Reading a Helical Minibinder Against a Ferredoxin-Like Target, One Mutation at a Time

The target is a 4Fe-4S dicluster domain-containing protein from Bacillota.

Target sequence: MVGKKLSPRHAVVDIAACVACGTCEDVCPRGAIHIYQGQYAKVQEERCVGCGKCAQECPASLIKVEVRA

Starting binder sequence: GDKAKKTLTKVNKKAKKLVKKHGLKDRAKKLDKKEGKELLEKALDILQDVADKDNDEEFKKKVDELREMGDNGEIDEKMIKALAAAIKIAAKKS

Computed backbone of the complex, before any changes:
Amino acid sequence: MVGKKLSPRHAVVDIAACVACGTCEDVCPRGAIHIYQGQYAKVQEERCVGCGKCAQECPASLIKVEVRA
Amino acid sequence: GDKAKKTLTKVNKKAKKLVKKHGLKDRAKKLDKKEGKELLEKALDILQDVADKDNDEEFKKKVDELREMGDNGEIDEKMIKALAAAIKIAAKKS
Repeated sequence: MVGKKLSPRHAVVDIAACVACGTCEDVCPRGAIHIYQGQYAKVQEERCVGCGKCAQECPASLIKVEVRA
Repeated sequence: GDKAKKTLTKVNKKAKKLVKKHGLKDRAKKLDKKEGKELLEKALDILQDVADKDNDEEFKKKVDELREMGDNGEIDEKMIKALAAAIKIAAKKS
């Protein structure tokens, strides 16, 4: 049960809609989001603090900051 | 819808590699002042030039498909901005 505590908020990417432009990777100050295999943005959950920069800058508006389940 | 998204994703993946190879920073920077259909057309012109220089017929076909979809109104503003962003990022890292 006990593991490393993640930030209460995180970025969530609409993978189905993502067109892998790379903006989110470029603007993330923590290196927490990357373009996976040229296909879509993927969040590294341990680094993401839910700051919202990627959501703000995504040209397709397909990233949201949410409270973790 | 789905066809446009899939074609755009493939173009973005390839564009990052090809634009970086050819050092198109000045042309990519001119995209900053464009929007809408004009932005799409200028972005595709860059990619078509790169495809021609590399003799990459498969990529040229994808660029042609995007241009046709743009003419048919099948590429929305968000997709246009994403294409331009991919080109600008690739050119920045060249």

Every structure and every effect on binding described here is computed, not measured at the bench.

Round 1. The mutation is N12Q, in helix 1 of the binder. N12 uses its side chain to hydrogen-bond to the backbone of target V19. Here is the takeaway for N12Q: binding is predicted to deteriorate badly, and the starting design remains the current lead. The model finds no dependable placement for Q12, so its contacts cannot be read. Glutamine keeps the amide but is longer, which may spoil the fit to the V19 backbone.

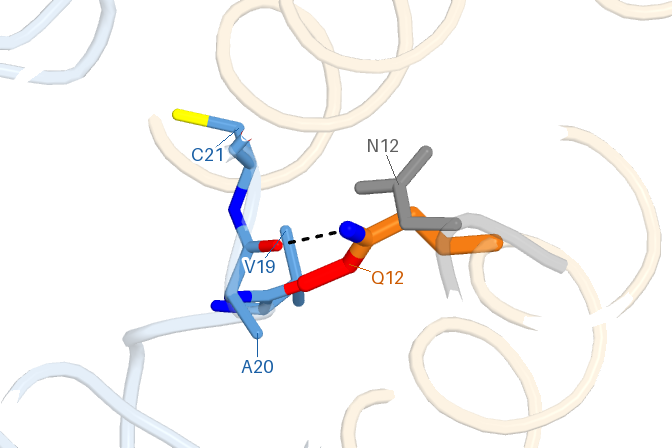
N12Q, with the old side chain in gray, the new one in orange and target residues V19, A20 and C21 in blue. Here and below, any dashes link polar atoms that lie close in one sampled model; the text counts only contacts that most of the models share.

Round 2. The mutation is K93R, in helix 5 near the binder's C-terminus. K93 has no steady contact with the target. Assuming the binder acquires K93R, the complex is predicted to be more stable, and this variant becomes the current lead. R93 now forms salt bridges with target E25 and D26. Arginine can share its positive charge among several partners, which probably suits this acidic pair.

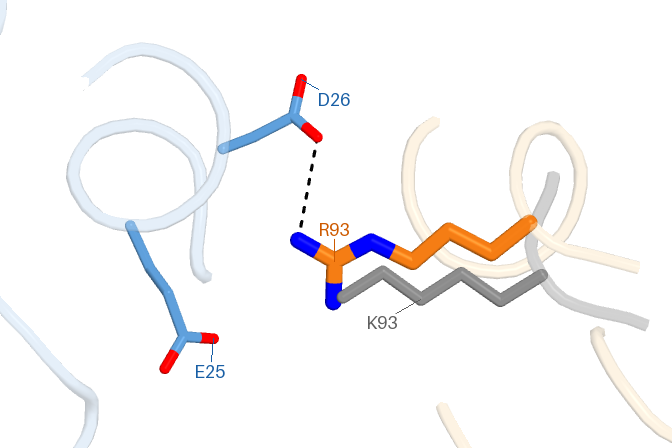
K93R, shown with target residues E25 and D26.

Round 3. The mutation is T9S, in helix 1. T9 packs against target Q39. Taken alone, the T9S variant is predicted to bind the target less tightly than the current lead, which is kept. S9 makes only glancing contact with target C18, V19, G38 and Q39. Serine lacks threonine's methyl group, and that small loss of packing surface is a likely reason.

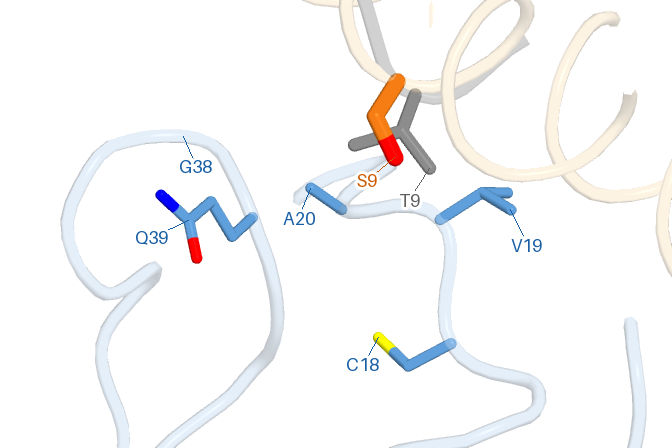
T9S, shown with target residues C18, V19, A20, G38 and Q39.

Round 4. The mutation is A85G, in helix 5. A85 packs against target C21. For A85G, the predicted call is a large reduction in binding, so the current lead stands. No trustworthy position emerges for G85. Glycine removes the methyl group that met C21 and also makes a helix more flexible; either could contribute.

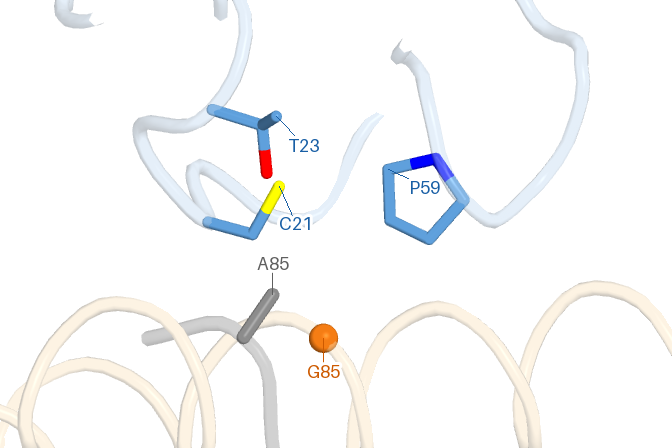
A85G, shown with target residues C21, T23 and P59.

Round 5. Two mutations arrive together in helix 5: K81R and A82M. K81 lightly touches target P59, while A82 lightly touches target V19, C21 and P59. The takeaway for the pair: binding is predicted to deteriorate sharply, and the current lead is unchanged. Neither new side chain is placed with confidence. Methionine is much bulkier than alanine and may crowd the site, but the pair cannot show which mutation matters more.

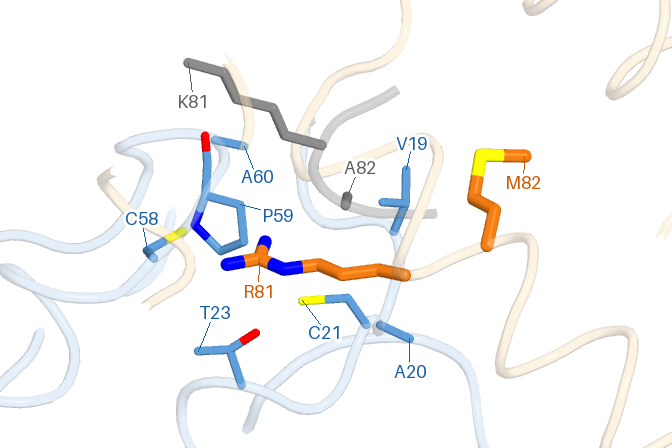
K81R and A82M, laid onto the earlier design's pose, with target residues V19, A20, C21, T23, C58, P59 and A60.

Round 6. The mutation is K16R, in helix 1. K16 makes only light contact with target A20, C21, G22 and I35. Assuming the binder acquires K16R, the complex is expected to be more stable, and the variant becomes the current lead. R16 packs firmly against target I35, and the binder's N12 now also packs against target C21. Arginine's larger side chain probably covers more of this surface while keeping the positive charge.

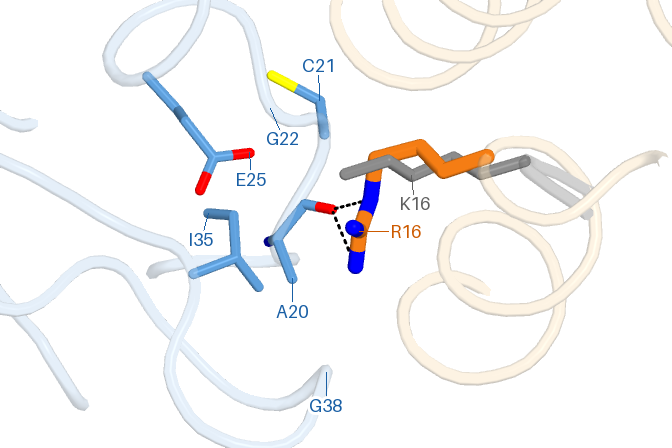
K16R, shown with target residues A20, C21, G22, E25, I35 and G38.

Round 7. The mutation is A85V, returning to the helix 5 position that packs against target C21. Taken alone, the A85V variant is predicted to bind the target far less tightly than the current lead, which therefore stays. V85 has no reliable modelled position. Valine is larger than alanine, so a shortage of room beside C21 is a reasonable inference.

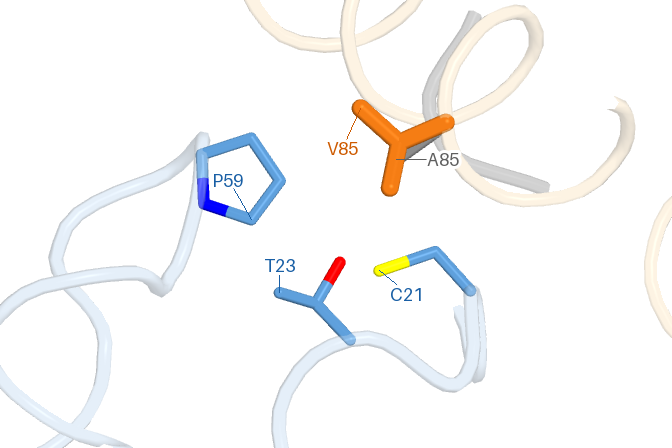
A85V, shown with target residues C21, T23 and P59.

Round 8. The mutation is K5Y, near the start of helix 1. K5 packs against target A16, A17 and V19. For K5Y, the predicted call is a strong reduction in binding, and the current lead is retained. Y5 cannot be placed confidently. Tyrosine swaps a flexible, charged chain for a rigid aromatic ring, which may not settle over these small residues.

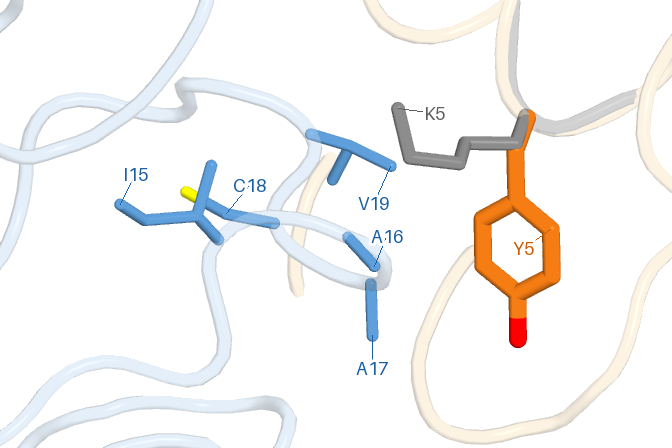
K5Y, laid onto the earlier design's pose, with target residues I15, A16, A17, C18 and V19.

Round 9. The mutation is R16Y, at the helix 1 position changed in round 6. R16 packs against target I35. The takeaway for R16Y: binding is predicted to deteriorate greatly, so R16 remains in the current lead. The model gives Y16 no dependable position. Tyrosine can pack against a greasy residue, but it lacks arginine's charge and reach, a possible cause of the loss.

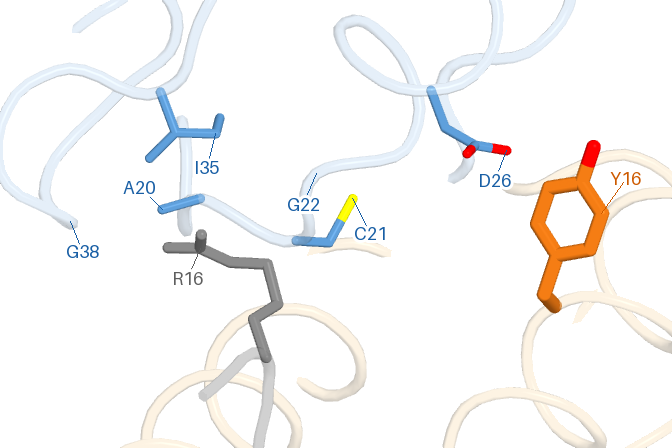
R16Y, laid onto the earlier design's pose, with target residues A20, C21, G22, D26, I35 and G38.

Round 10. Two mutations are made together in helix 5: I89V and K92R. I89 packs against target G22, T23 and D26, and K92 forms a salt bridge with target D26. Assuming the binder acquires both, the complex is predicted to be much more stable, and the double variant becomes the current lead. V89 keeps its packing on G22 and D26 but not T23, while R92 keeps the salt bridge. Elsewhere, the binder's A85 now also packs against target P59, and R93 gains a salt bridge with target E25. A slimmer residue 89 may let the helix settle better, though the two mutations cannot be credited separately.

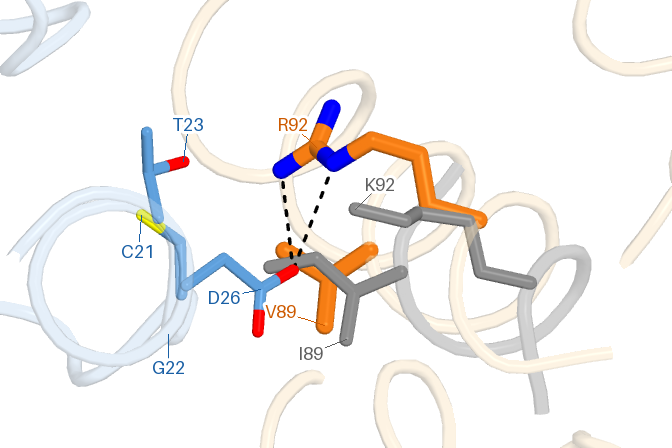
I89V and K92R, shown with target residues C21, G22, T23 and D26.

Round 11. The mutation is K81Y, in helix 5. K81 packs against target P59. Taken alone, the K81Y variant is predicted to bind the target far less tightly than the current lead, which is kept. Y81 has no confident position. Aromatic rings often pair well with proline, so the likelier problem is that this bulky, uncharged ring does not fit here.

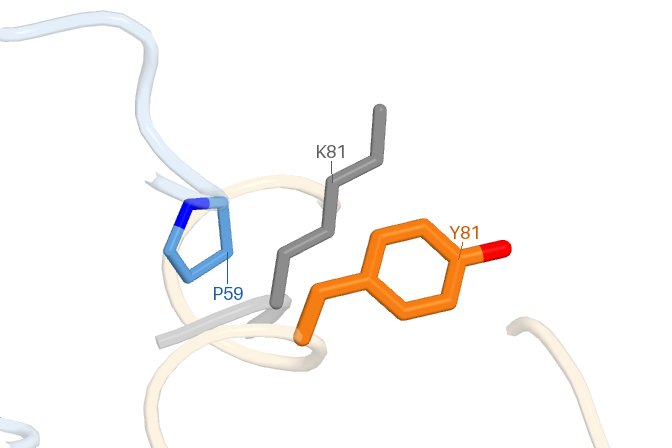
K81Y, shown with target residue P59.

Round 12. The mutation is R93K, which reverses round 2 in the newer background. R93 forms salt bridges with target E25 and D26. For R93K, the predicted call is reduced binding, so the current lead keeps its arginine. K93 again finds no steady partner on the target. Both residues are positively charged, so the inference is that arginine's broader, multi-contact head group matters here, not charge alone.

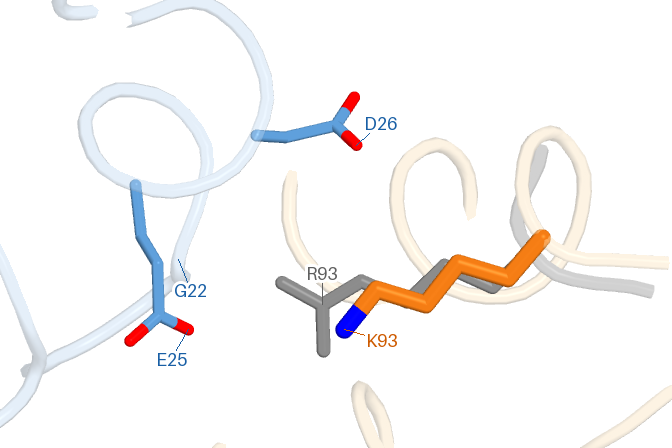
R93K, shown with target residues G22, E25 and D26.

Round 13. Two mutations are combined: L8A in helix 1 and R92E in helix 5. L8 packs against target V19, and R92 forms a salt bridge with target D26. The takeaway for the pair: binding is predicted to deteriorate severely, and the current lead stays. Neither A8 nor E92 is placed dependably. Glutamate would set a negative charge near acidic D26, while alanine offers V19 less greasy surface; their shares of the loss remain unknown.

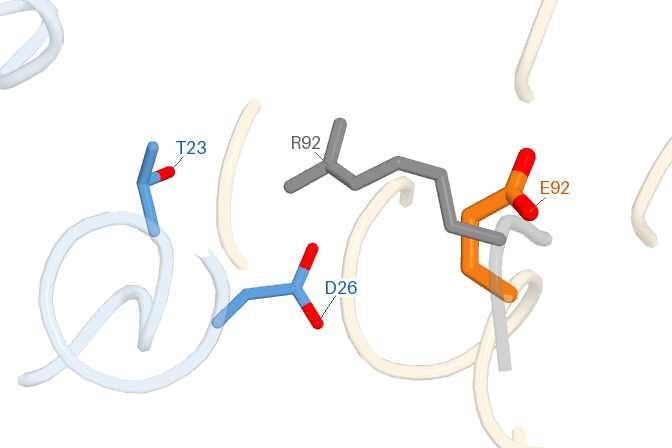
R92E, shown with target residues T23 and D26.

Round 14. The mutation is A85Y, in helix 5. A85 packs against target C21 and P59. Assuming the binder acquires A85Y, the complex is expected to be much less stable, so alanine stays in the current lead. Y85 does pack against target V19, C21 and P59. The surroundings shift, however: R16 gives up its hydrogen bond to the A20 backbone for a salt bridge with E25, V89 no longer packs on G22, and R93 loses its salt bridge with D26. The large ring probably gains its own contacts at its neighbors' expense.

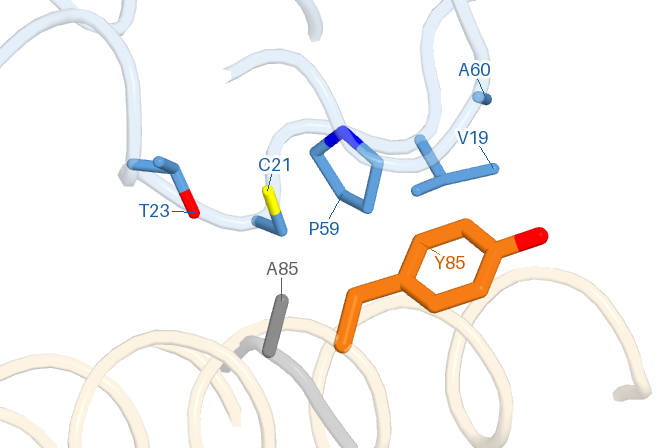
A85Y, shown with target residues V19, C21, T23, P59 and A60.

Round 15. Two mutations are joined: K5Y in helix 1 and K78R in helix 5. K5 packs against target A16, A17 and V19, and K78 packs against target A60. Taken together, they are predicted to make the binder hold the target far less tightly than the current lead, which is unchanged. Neither new residue has a reliable position. K5Y also did badly alone in round 8, so it may explain much of this, leaving K78R unjudged.

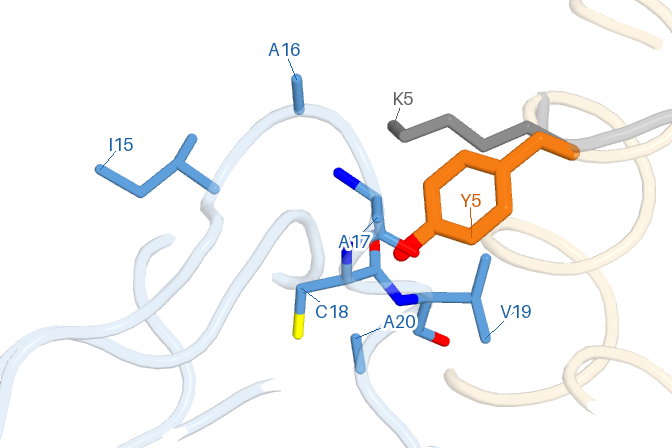
K5Y, laid onto the earlier design's pose, with target residues I15, A16, A17, C18, V19 and A20.

Round 16. The mutation is R16K, which reverses round 6. R16 hydrogen-bonds through its side chain to the backbone of target A20 and packs against target I35. For R16K, the predicted call is a large reduction in binding, and R16 is retained. K16 is not placed with confidence. Lysine preserves the charge but has a smaller head group, with less capacity to bond and pack at once.

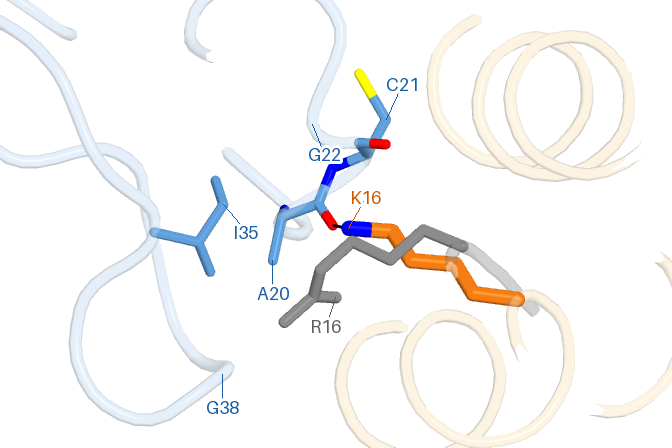
R16K, shown with target residues A20, C21, G22, I35 and G38.

Round 17. Two neighboring mutations are made in helix 5: R92Y and R93N. R92 forms a salt bridge with target D26, and R93 forms them with E25 and D26. The takeaway for the pair: binding is predicted to deteriorate heavily, so both arginines stay in the current lead. Y92 has no steady contact, and N93 manages a hydrogen bond to D26. The binder's R16 trades its bond to the A20 backbone for a salt bridge with E25. Losing two positive charges beside two acidic residues is the probable reason.

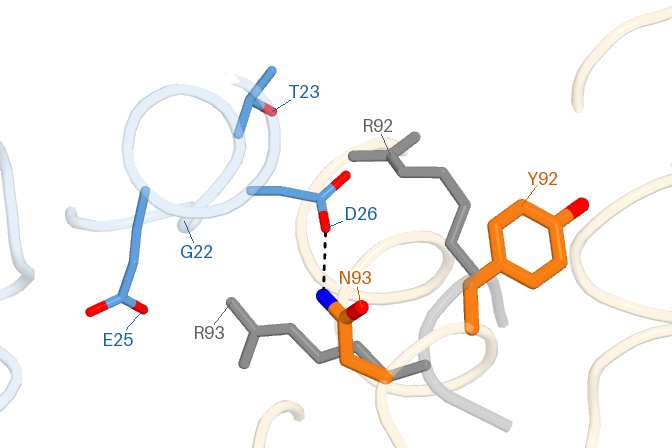
R92Y and R93N, shown with target residues G22, T23, E25 and D26.

Round 18. Two mutations are paired in helix 1: T9W and N12F. T9 packs against target Q39; N12 hydrogen-bonds to the V19 backbone and packs against target C21. Assuming the binder acquires both, the complex is predicted to be much less stable, and the current lead is kept. Neither ring is placed dependably. Both replacements are bulky, and phenylalanine cannot replace asparagine's hydrogen bond, though the two effects cannot be separated.

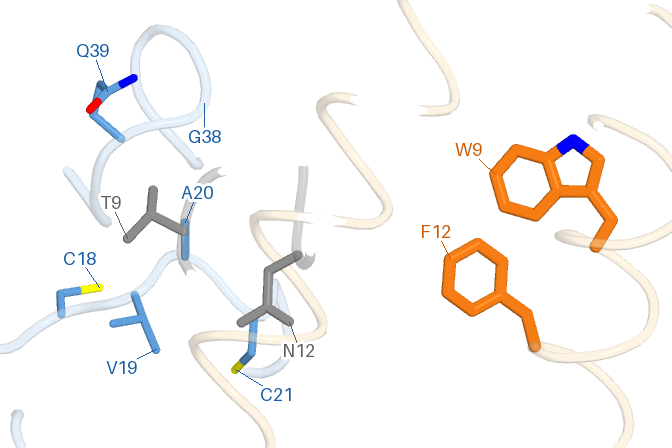
T9W and N12F, laid onto the earlier design's pose, with target residues C18, V19, A20, C21, G38 and Q39.

The best design overall is the variant from round 10, which carries K16R, I89V, K92R and K93R and is predicted to bind far better than the starting design.

Final binder sequence: GDKAKKTLTKVNKKARKLVKKHGLKDRAKKLDKKEGKELLEKALDILQDVADKDNDEEFKKKVDELREMGDNGEIDEKMIKALAAAIKVAARRS

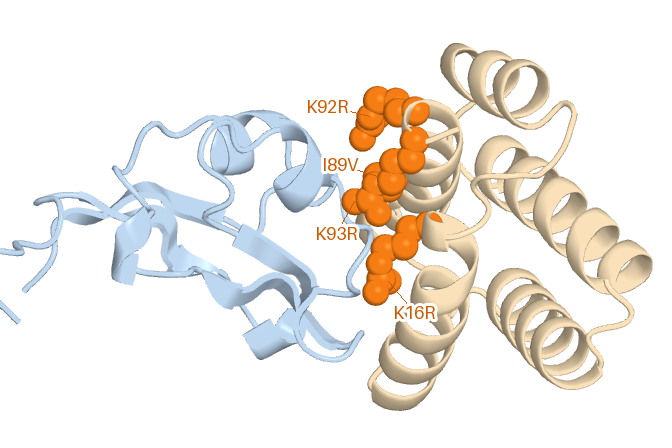
The whole final complex, with the target in pale blue, the binder in pale orange and the side chains that differ from the start as orange spheres.

What does this target want from a binder? The predictions favor two helices with different duties. On helix 5, positions 92 and 93 face target E25 and D26 and call for positive charge. At 93, arginine is favored over lysine in both directions of the swap; at 92, arginine came in alongside I89V, so its own benefit is unproven. Position 85, against C21 and P59, favors alanine: glycine, valine and tyrosine all fare far worse. Position 89 accepts valine, at least beside R92, and K81 should not become tyrosine.

On helix 1, position 16 favors arginine, which reaches the A20 backbone and I35, over lysine or tyrosine. Position 12 favors asparagine, whose side chain bonds to the V19 backbone; even glutamine is predicted to cost a great deal. Position 9 prefers threonine to serine, and position 5 prefers lysine to tyrosine. L8 packs on V19, but its importance was tested only alongside R92E. The broad caution is to avoid bulky additions where the helices lie close to the target, and to avoid giving up positive charge near its acidic pair.